Side-chain changes in a minibinder against the UPF0102 protein Ami103574_11980

A protein surface that mixes positive charges with exposed hydrophobic groups poses a double problem. A binder has to cover the greasy parts closely while offering the charged parts something in return for the water they lose. The site studied here, on the UPF0102 protein Ami103574_11980 from Eubacteriales, was of this kind: a helix and nearby loops displayed arginine and lysine beside methionine, phenylalanine and leucine.

The target sequence was: MSLGAQGEEIAANYLKNKGYHVLERNFRCRMGEIDIIACTGRILVFVEVKTRSSQTYGLPCEAVTKTKQLHIRRVAGFYLLKNNMSHIDQRIDVVEILYQGEKAYIRHTENAF

The starting design, a helical minibinder of 66 residues, was: MKLEDLTDDDIKYLVEVLKELVEDNGLMDSKKIDKMNREEFKELMKSVMKEYKNLYDFMKVQFGIQ

Here is the predicted structure of the unmutated complex.
């Protein structure tokens, strides 16, 4: 399992432990992909997972590029359309996994963009 | 908002959305959309918007029409 795939598994488990219901993982369409789709209460949450190593920790956090933000918004919009969820409140989060040795630390930014 | 007010990038996004919908629902071969001229595409959009309320709501959210 790649480091990125391990990070997505950690992010999914973190969200479940926080009381989110994970609906989809690695949702793909012609417009791109979303790593995790979950809900909490009445809010649909689209999650971008970022993995960092300890050697990059302390540098300015790499923002999700404007191009990637557009793609995520477009995939999210299609997901809402496909599932007849256009009336559901939504947000986009970033979950960052930082590996330090054998430990992983999580930074969850709600409403990241 | 009118279809001709959309940017080329917005139209490309709409084309990809329509391809996903027709493939998921088995309505037509998505490759037929690639062969449409602009007038044919506009007529397809009008027809689909009339038949699928979810697409109309999607257009409102994504492109800010009405």
């Amino acid at each position: 399992m790649s480091l990125g795939a391990q990070g997505e598994e950690i992010a999914a488990n973190y969200l479940k432990n926080k009381g989110y219901h994970v609906l989809e993982r690695n949702f793909r369409c012609r417009m791109g992909e979303i790593d995790i789709i979950a809900c909490t209460g009445r809010i649909l949450v689209f999650v971008e997972v970022k993995t960092r190593s300890s050697q990059t920790y302390g540098l300015p956090c790499e923002a999700v590029t404007k191009t990637k933000q557009l793609h995520i918004r477009r995939v999210a919009g299609f997901y809402l359309l496909k599932n007849n969820m256009s009336h559901i409140d939504q947000r986009i989060d970033v979950v960052e996994i930082l590996y330090q040795g054998e430990k992983a630390y999580i930074r969850h930014t709600e409403n990241a963009f | 908002m009118k279809l001709e007010d959309l940017t080329d990038d917005d139209i490309k996004y709409l084309v990809e959305v329509l391809k996903e919908l027709v493939e998921d629902n088995g309505l037509m071969d998505s490759k037929k959309i690639d062969k449409m001229n602009r007038e044919e595409f506009k007529e397809l959009m009008k027809s689909v918007m009339k038949e699928y309320k979810n697409l109309y709501d999607f257009m409102k959210v994504q492109f800010g029409i009405q």

Every structure and every effect on binding described here was predicted by computer, not measured.

Helix 1 of the binder ran past target loop residues C29, R30 and M31 and target helix residues R74, F78 and L81. Binder helix 4 met the target's G77, L81 and N84. Each mutant was compared with the template, meaning the best design so far, which at first was the starting design.

The first mutant combined E16->I in helix 1 with S30->Y in helix 2 and was expected to be a weaker binder. Binder E16 had rested against target R30 and M31, forming a salt bridge with the arginine, while binder S30 had only grazed that arginine. Isoleucine cannot pair with a charge, and tyrosine needs much more room than serine. Either could have mattered, but the mutant could not be placed reliably on the target.

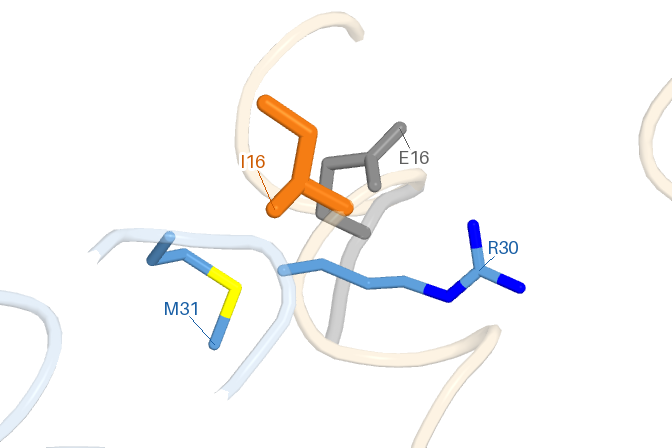
The change E16->I near target R30 and M31, with the old side chain in gray, the new one in orange and target residues in blue. Each close-up shows one of several predicted models, with close polar atoms joined by dashes; a bond that most other predictions lack is treated as absent in the text.

F58->N, in helix 4, was predicted to weaken binding greatly. The phenylalanine had lain over target G77 and L81, and no trustworthy complex emerged without it. Glycine has no side chain, so it leaves a hollow on a helix that a ring can fill. A small, polar asparagine probably could not cover that patch.

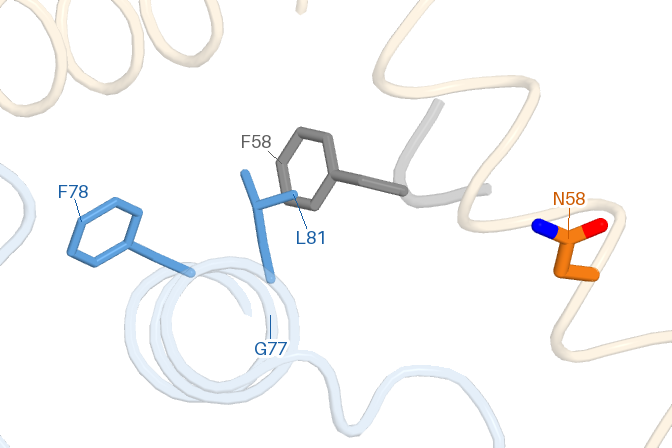
F58->N beside target G77, F78 and L81.

In helix 1, Y13->E was expected to hurt badly. The tyrosine had packed against target M31 and R74 and hydrogen-bonded to the backbone of R74. Glutamate might seem a natural partner for arginine, yet the mutant had no dependable bound position. The likely lesson was that charge could not substitute for a broad ring and a hydroxyl able to donate a hydrogen bond.

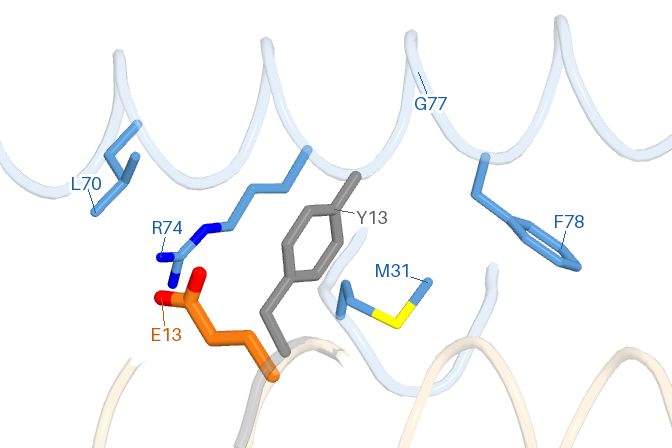
Y13->E among target M31, R74, G77 and F78.

Pairing D10->I in helix 1 with F58->Y gave what was expected to be a far weaker binder. The first change removed a salt bridge to target R74, and the second added a hydroxyl to the ring that had covered target G77 and L81. Burying a hydroxyl without a partner is costly, but with the mutant's placement uncertain, the harm could not be assigned to either change.

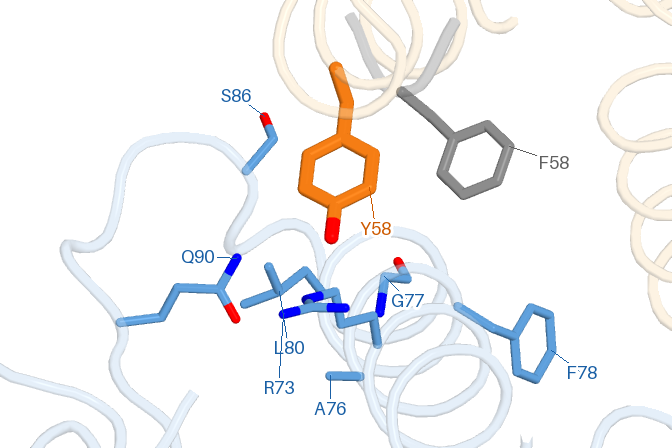
F58->Y with nearby target residues, including R73, G77 and F78.

E20->W in helix 1, again with F58->Y, was predicted to weaken binding. Binder E20 had fitted against target C29, R30 and F78 and hydrogen-bonded to the backbone of R30. Tryptophan is much bulkier and lacks the carboxylate, so it may have suited that niche poorly. No convincing complex was available to check this, and the tyrosine at position 58 remained a suspect too.

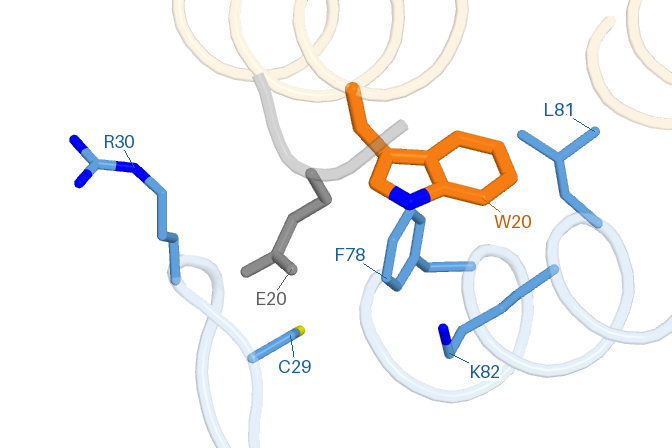
E20->W near target C29, R30, F78, L81 and K82.

The helix 1 changes E23->V and D24->T were predicted to leave binding about the same. Binder E23 had formed a salt bridge with target R30, and D24 had just brushed target F78 and K82, whereas neither replacement kept a steady contact. Binder L55 gained contact with target L81, while binder V17 left target M31 and binder N54 lost its hydrogen bond to target N84. The salt bridge was apparently dispensable or compensated for. The template was kept.

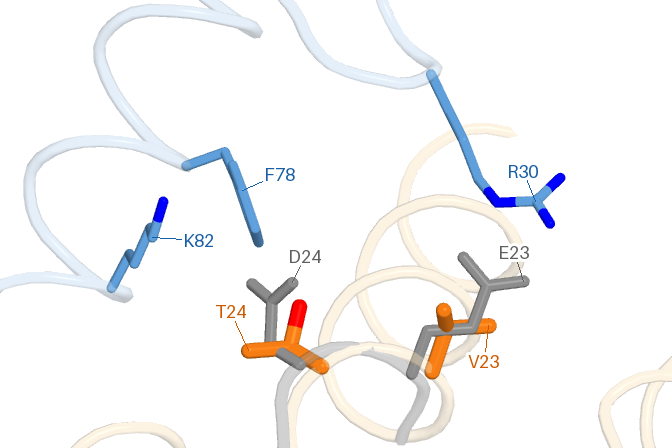
E23->V and D24->T with target R30, F78 and K82.

With Y13->R, the design was expected to be a much weaker binder. No reliable arrangement replaced the tyrosine's contacts with target M31 and R74. Arginine is long and can donate hydrogen bonds, but it has no aromatic ring and would bring positive charge close to R74. Since both charges had now fared poorly here, loss of the tyrosine itself seemed the common cause.

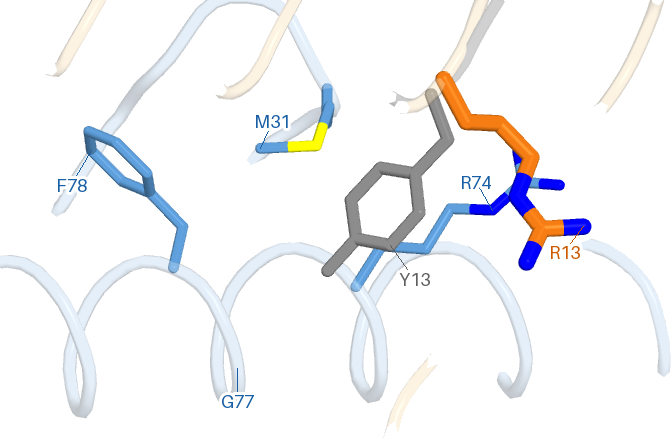
Y13->R beside target M31, R74, G77 and F78.

Together, E20->V and the helix 4 change N54->T were expected to hurt. Valine still touched target F78 but gave up the glutamate's contacts with target C29 and R30, including the backbone hydrogen bond. Threonine kept a hydrogen bond to target N84 without the asparagine's packing. Binder E16 and K19 also stopped packing against target R30, and binder D9 lost its salt bridge to target R74. A looser hold on the target's R30 loop was a plausible explanation.

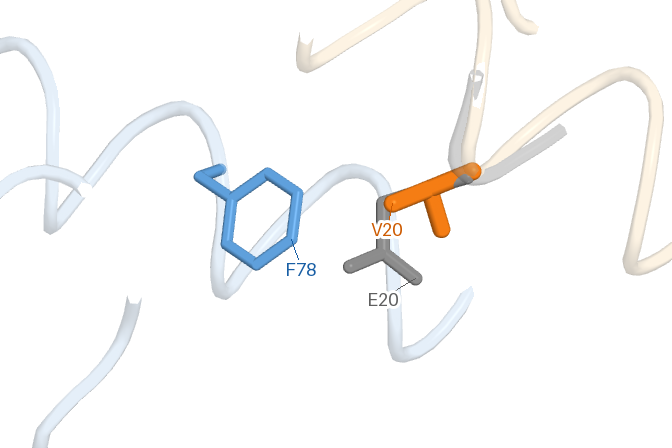
E20->V next to target F78.

A mutant carrying E20->K and, in helix 4, D57->Q was expected to be a far weaker binder. Binder D57 had made only glancing contact with target S86, so suspicion fell mainly on position 20, where a positive side chain replaced an acid beside target R30. That remained an inference, because the changes came together and the bound geometry was unresolved.

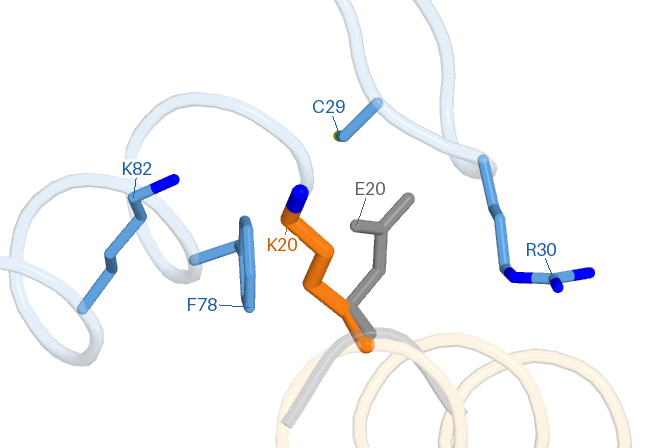
E20->K among target C29, R30, F78 and K82.

D24->E was predicted to strengthen binding. Aspartate had scarcely reached target F78 and K82, whereas glutamate lay against K82 and formed a salt bridge with it. One extra methylene apparently carried the same charge far enough to be useful. Binder L55 and V61 also gained contacts with target L81 and S86, respectively, although binder D10 lost its salt bridge to target R74 and binder N54 its hydrogen bond to target N84. This mutant became the template.

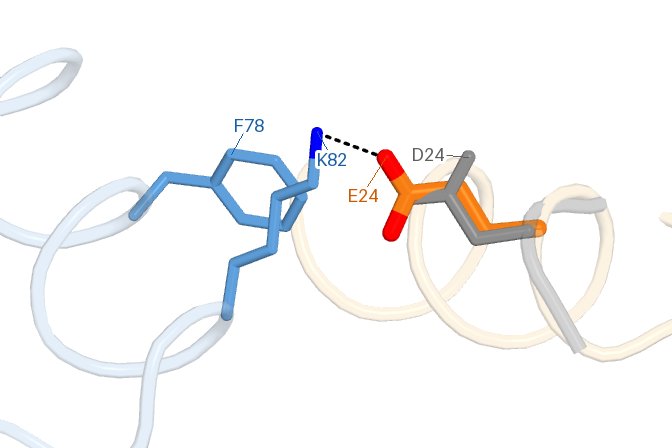
D24->E with target F78 and K82.

On the new template, Y13->D was expected to hurt severely. Aspartate is even shorter than glutamate and offered little to replace the ring against target M31 and R74 or the hydrogen bond to the target backbone. Its position in the complex could not be established, and the result again suggested that this spot depended on tyrosine's shape and chemistry.

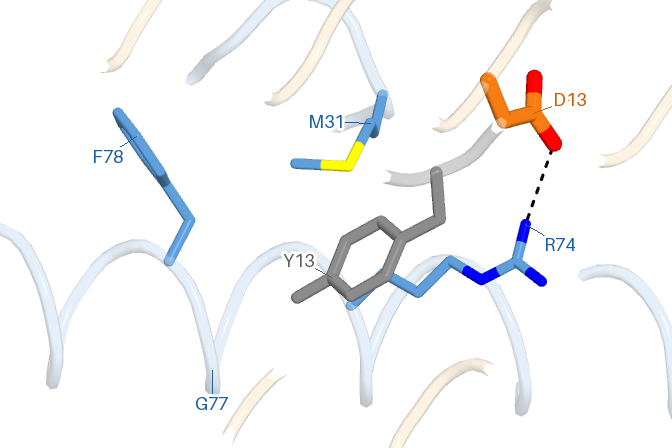
Y13->D near target M31, R74, G77 and F78.

The adjacent helix 1 changes K19->D and E20->V were predicted to weaken binding sharply. Binder K19 had leaned on target R30 despite their like charges, so an acid there might have looked attractive. However, aspartate lacks lysine's long hydrocarbon stem, and valine had earlier failed to keep the loop contacts of E20. Lost packing may have outweighed any electrostatic gain, though there was no credible bound model to show it.

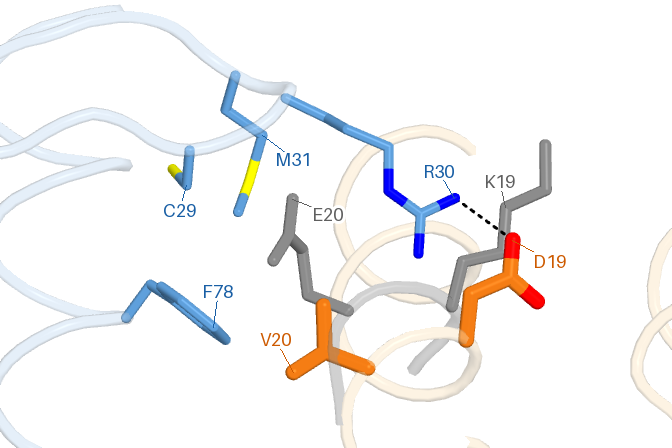
K19->D and E20->V beside target C29, R30, M31 and F78.

K12->E with E16->D, both in helix 1, was expected to help. Position 12 had no lasting target contact before or after. Binder D16 still packed against target R30 and M31 but lacked the glutamate's salt bridge, and the bridge from binder D9 to target R74 disappeared as well. The contacts therefore did not explain the gain, although a more negative helix may have suited the positive site. Both changes were carried forward.

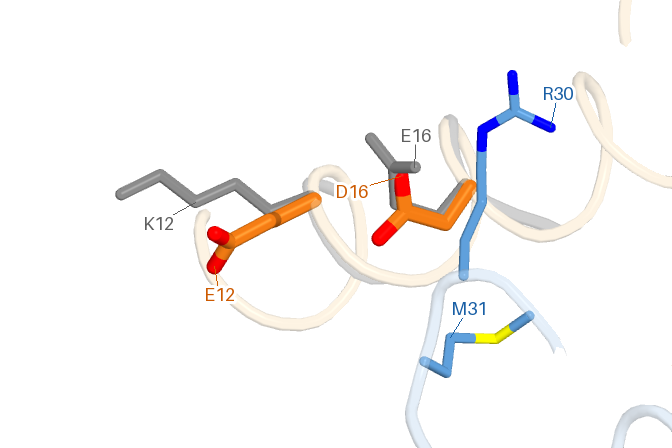
K12->E and E16->D with target R30 and M31.

Combining Y13->R with E23->P was predicted to weaken binding by a wide margin. The tyrosine's contacts with target M31 and R74 were at stake, along with the salt bridge from binder E23 to target R30, and no well-defined complex resulted. Proline may have distorted helix 1, but arginine at position 13 had already been very damaging alone.

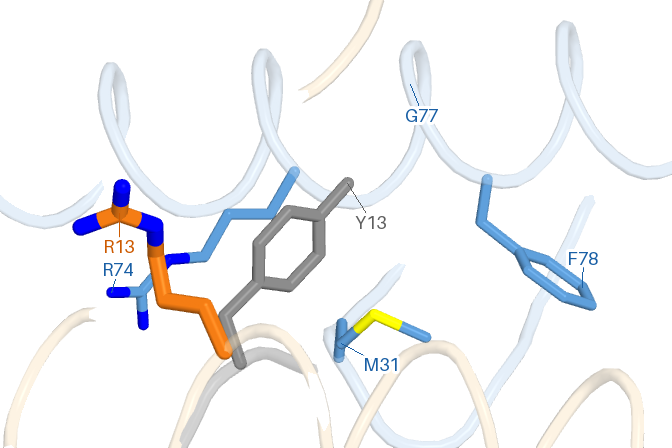
Y13->R among target M31, R74, G77 and F78.

The mutant with L21->I in helix 1 and Y56->R in helix 4 was expected to be a stronger binder. Binder L21 had touched target L81 in the starting design, but in the current template it merely skimmed target F78. Isoleucine, which branches closer to the backbone, restored the L81 contact. Position 56 had no steady target contact in either form, while binder S30 gained a hydrogen bond to target R30. Better hydrophobic fit was a reasonable explanation, though neither change was tested alone. Both entered the template.

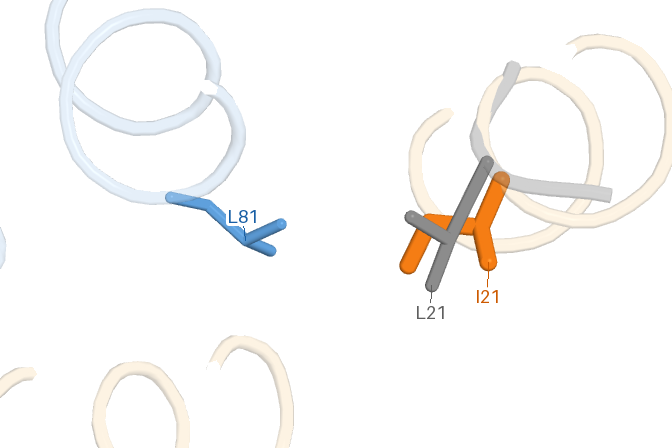
L21->I next to target L81.

K19->R was expected to hurt. Like the lysine, the arginine lay against target R30 with positive charges close together. Binder V17 gained contact with target F78, but binder E20 lost contact with target C29 and binder S30 lost its hydrogen bond to target R30. The larger guanidinium group may have unsettled its neighbors around the loop, even though the charge was unchanged.

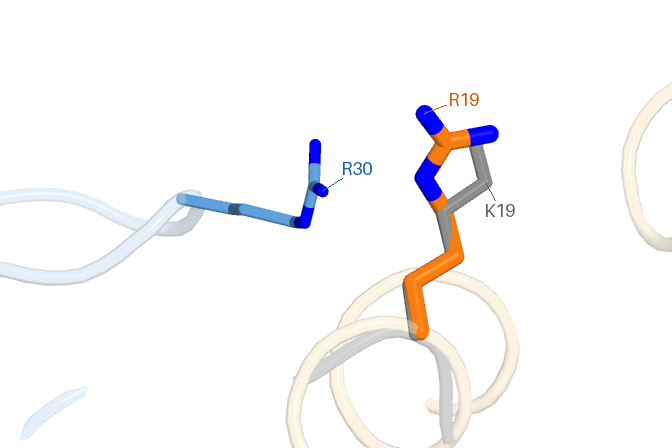
K19->R beside target R30.

E24->D together with D57->E was predicted to make little difference to binding. Shortening binder residue 24 exchanged its salt bridge with target K82 for faint contact with target F78 and K82. Residue 57 stayed at the fringe, near target S86 and H87, and no longer brushed target N84. Given the earlier result for D24->E, a loss might have been anticipated, and the contacts did not explain its absence. Neither change was kept.

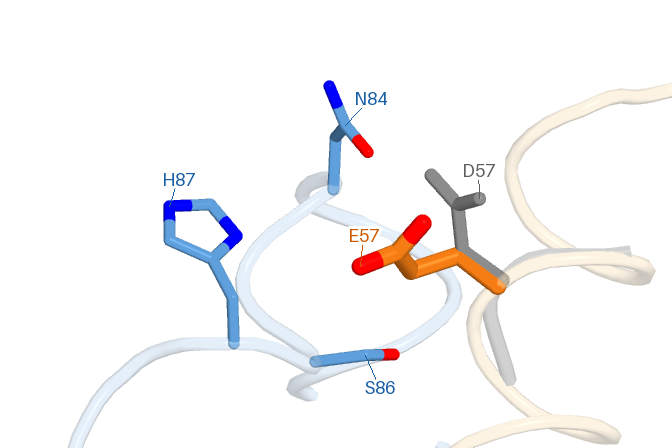
D57->E near target N84, S86 and H87.

The best design overall carried K12->E, E16->D, L21->I, D24->E and Y56->R. It was expected to be a much stronger binder than the starting design, and its interface was modelled with confidence.

Its sequence was: MKLEDLTDDDIEYLVDVLKEIVEENGLMDSKKIDKMNREEFKELMKSVMKEYKNLRDFMKVQFGIQ

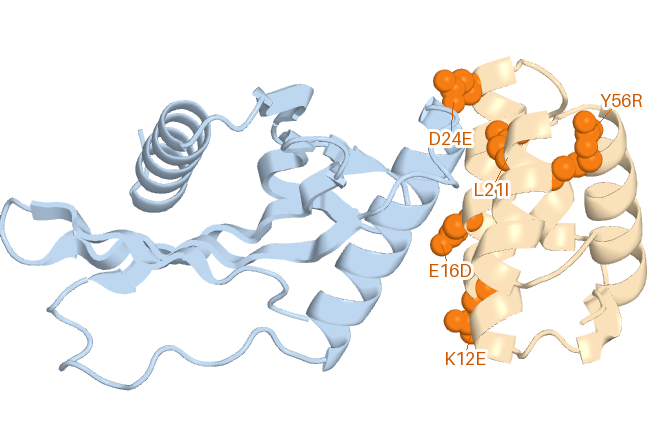
The whole final complex, with the target in pale blue, the binder in pale orange and the side chains that differ from the start as orange spheres.

Above all, the predictions favored aromatic anchors on the binder: tyrosine at position 13, covering target M31 and R74 and hydrogen-bonding to the backbone, and phenylalanine at 58, over target G77 and L81. They also favored glutamate at 20, against target C29, R30 and F78, although its replacements were only tested alongside other changes. Hydrophobic V17 and I21 on the binder completed the packing against target M31 and L81.

Around that core, the predictions leaned toward acids, with binder D16 and E23 beside target R30 and binder E24 reaching target K82, though individual salt bridges could be lost without a net penalty. They argued against charged residues at binder position 13, a small polar residue at 58 and arginine at 19. With less certainty, they also disfavored tyrosine at 58 and hydrophobic or positive side chains at 20.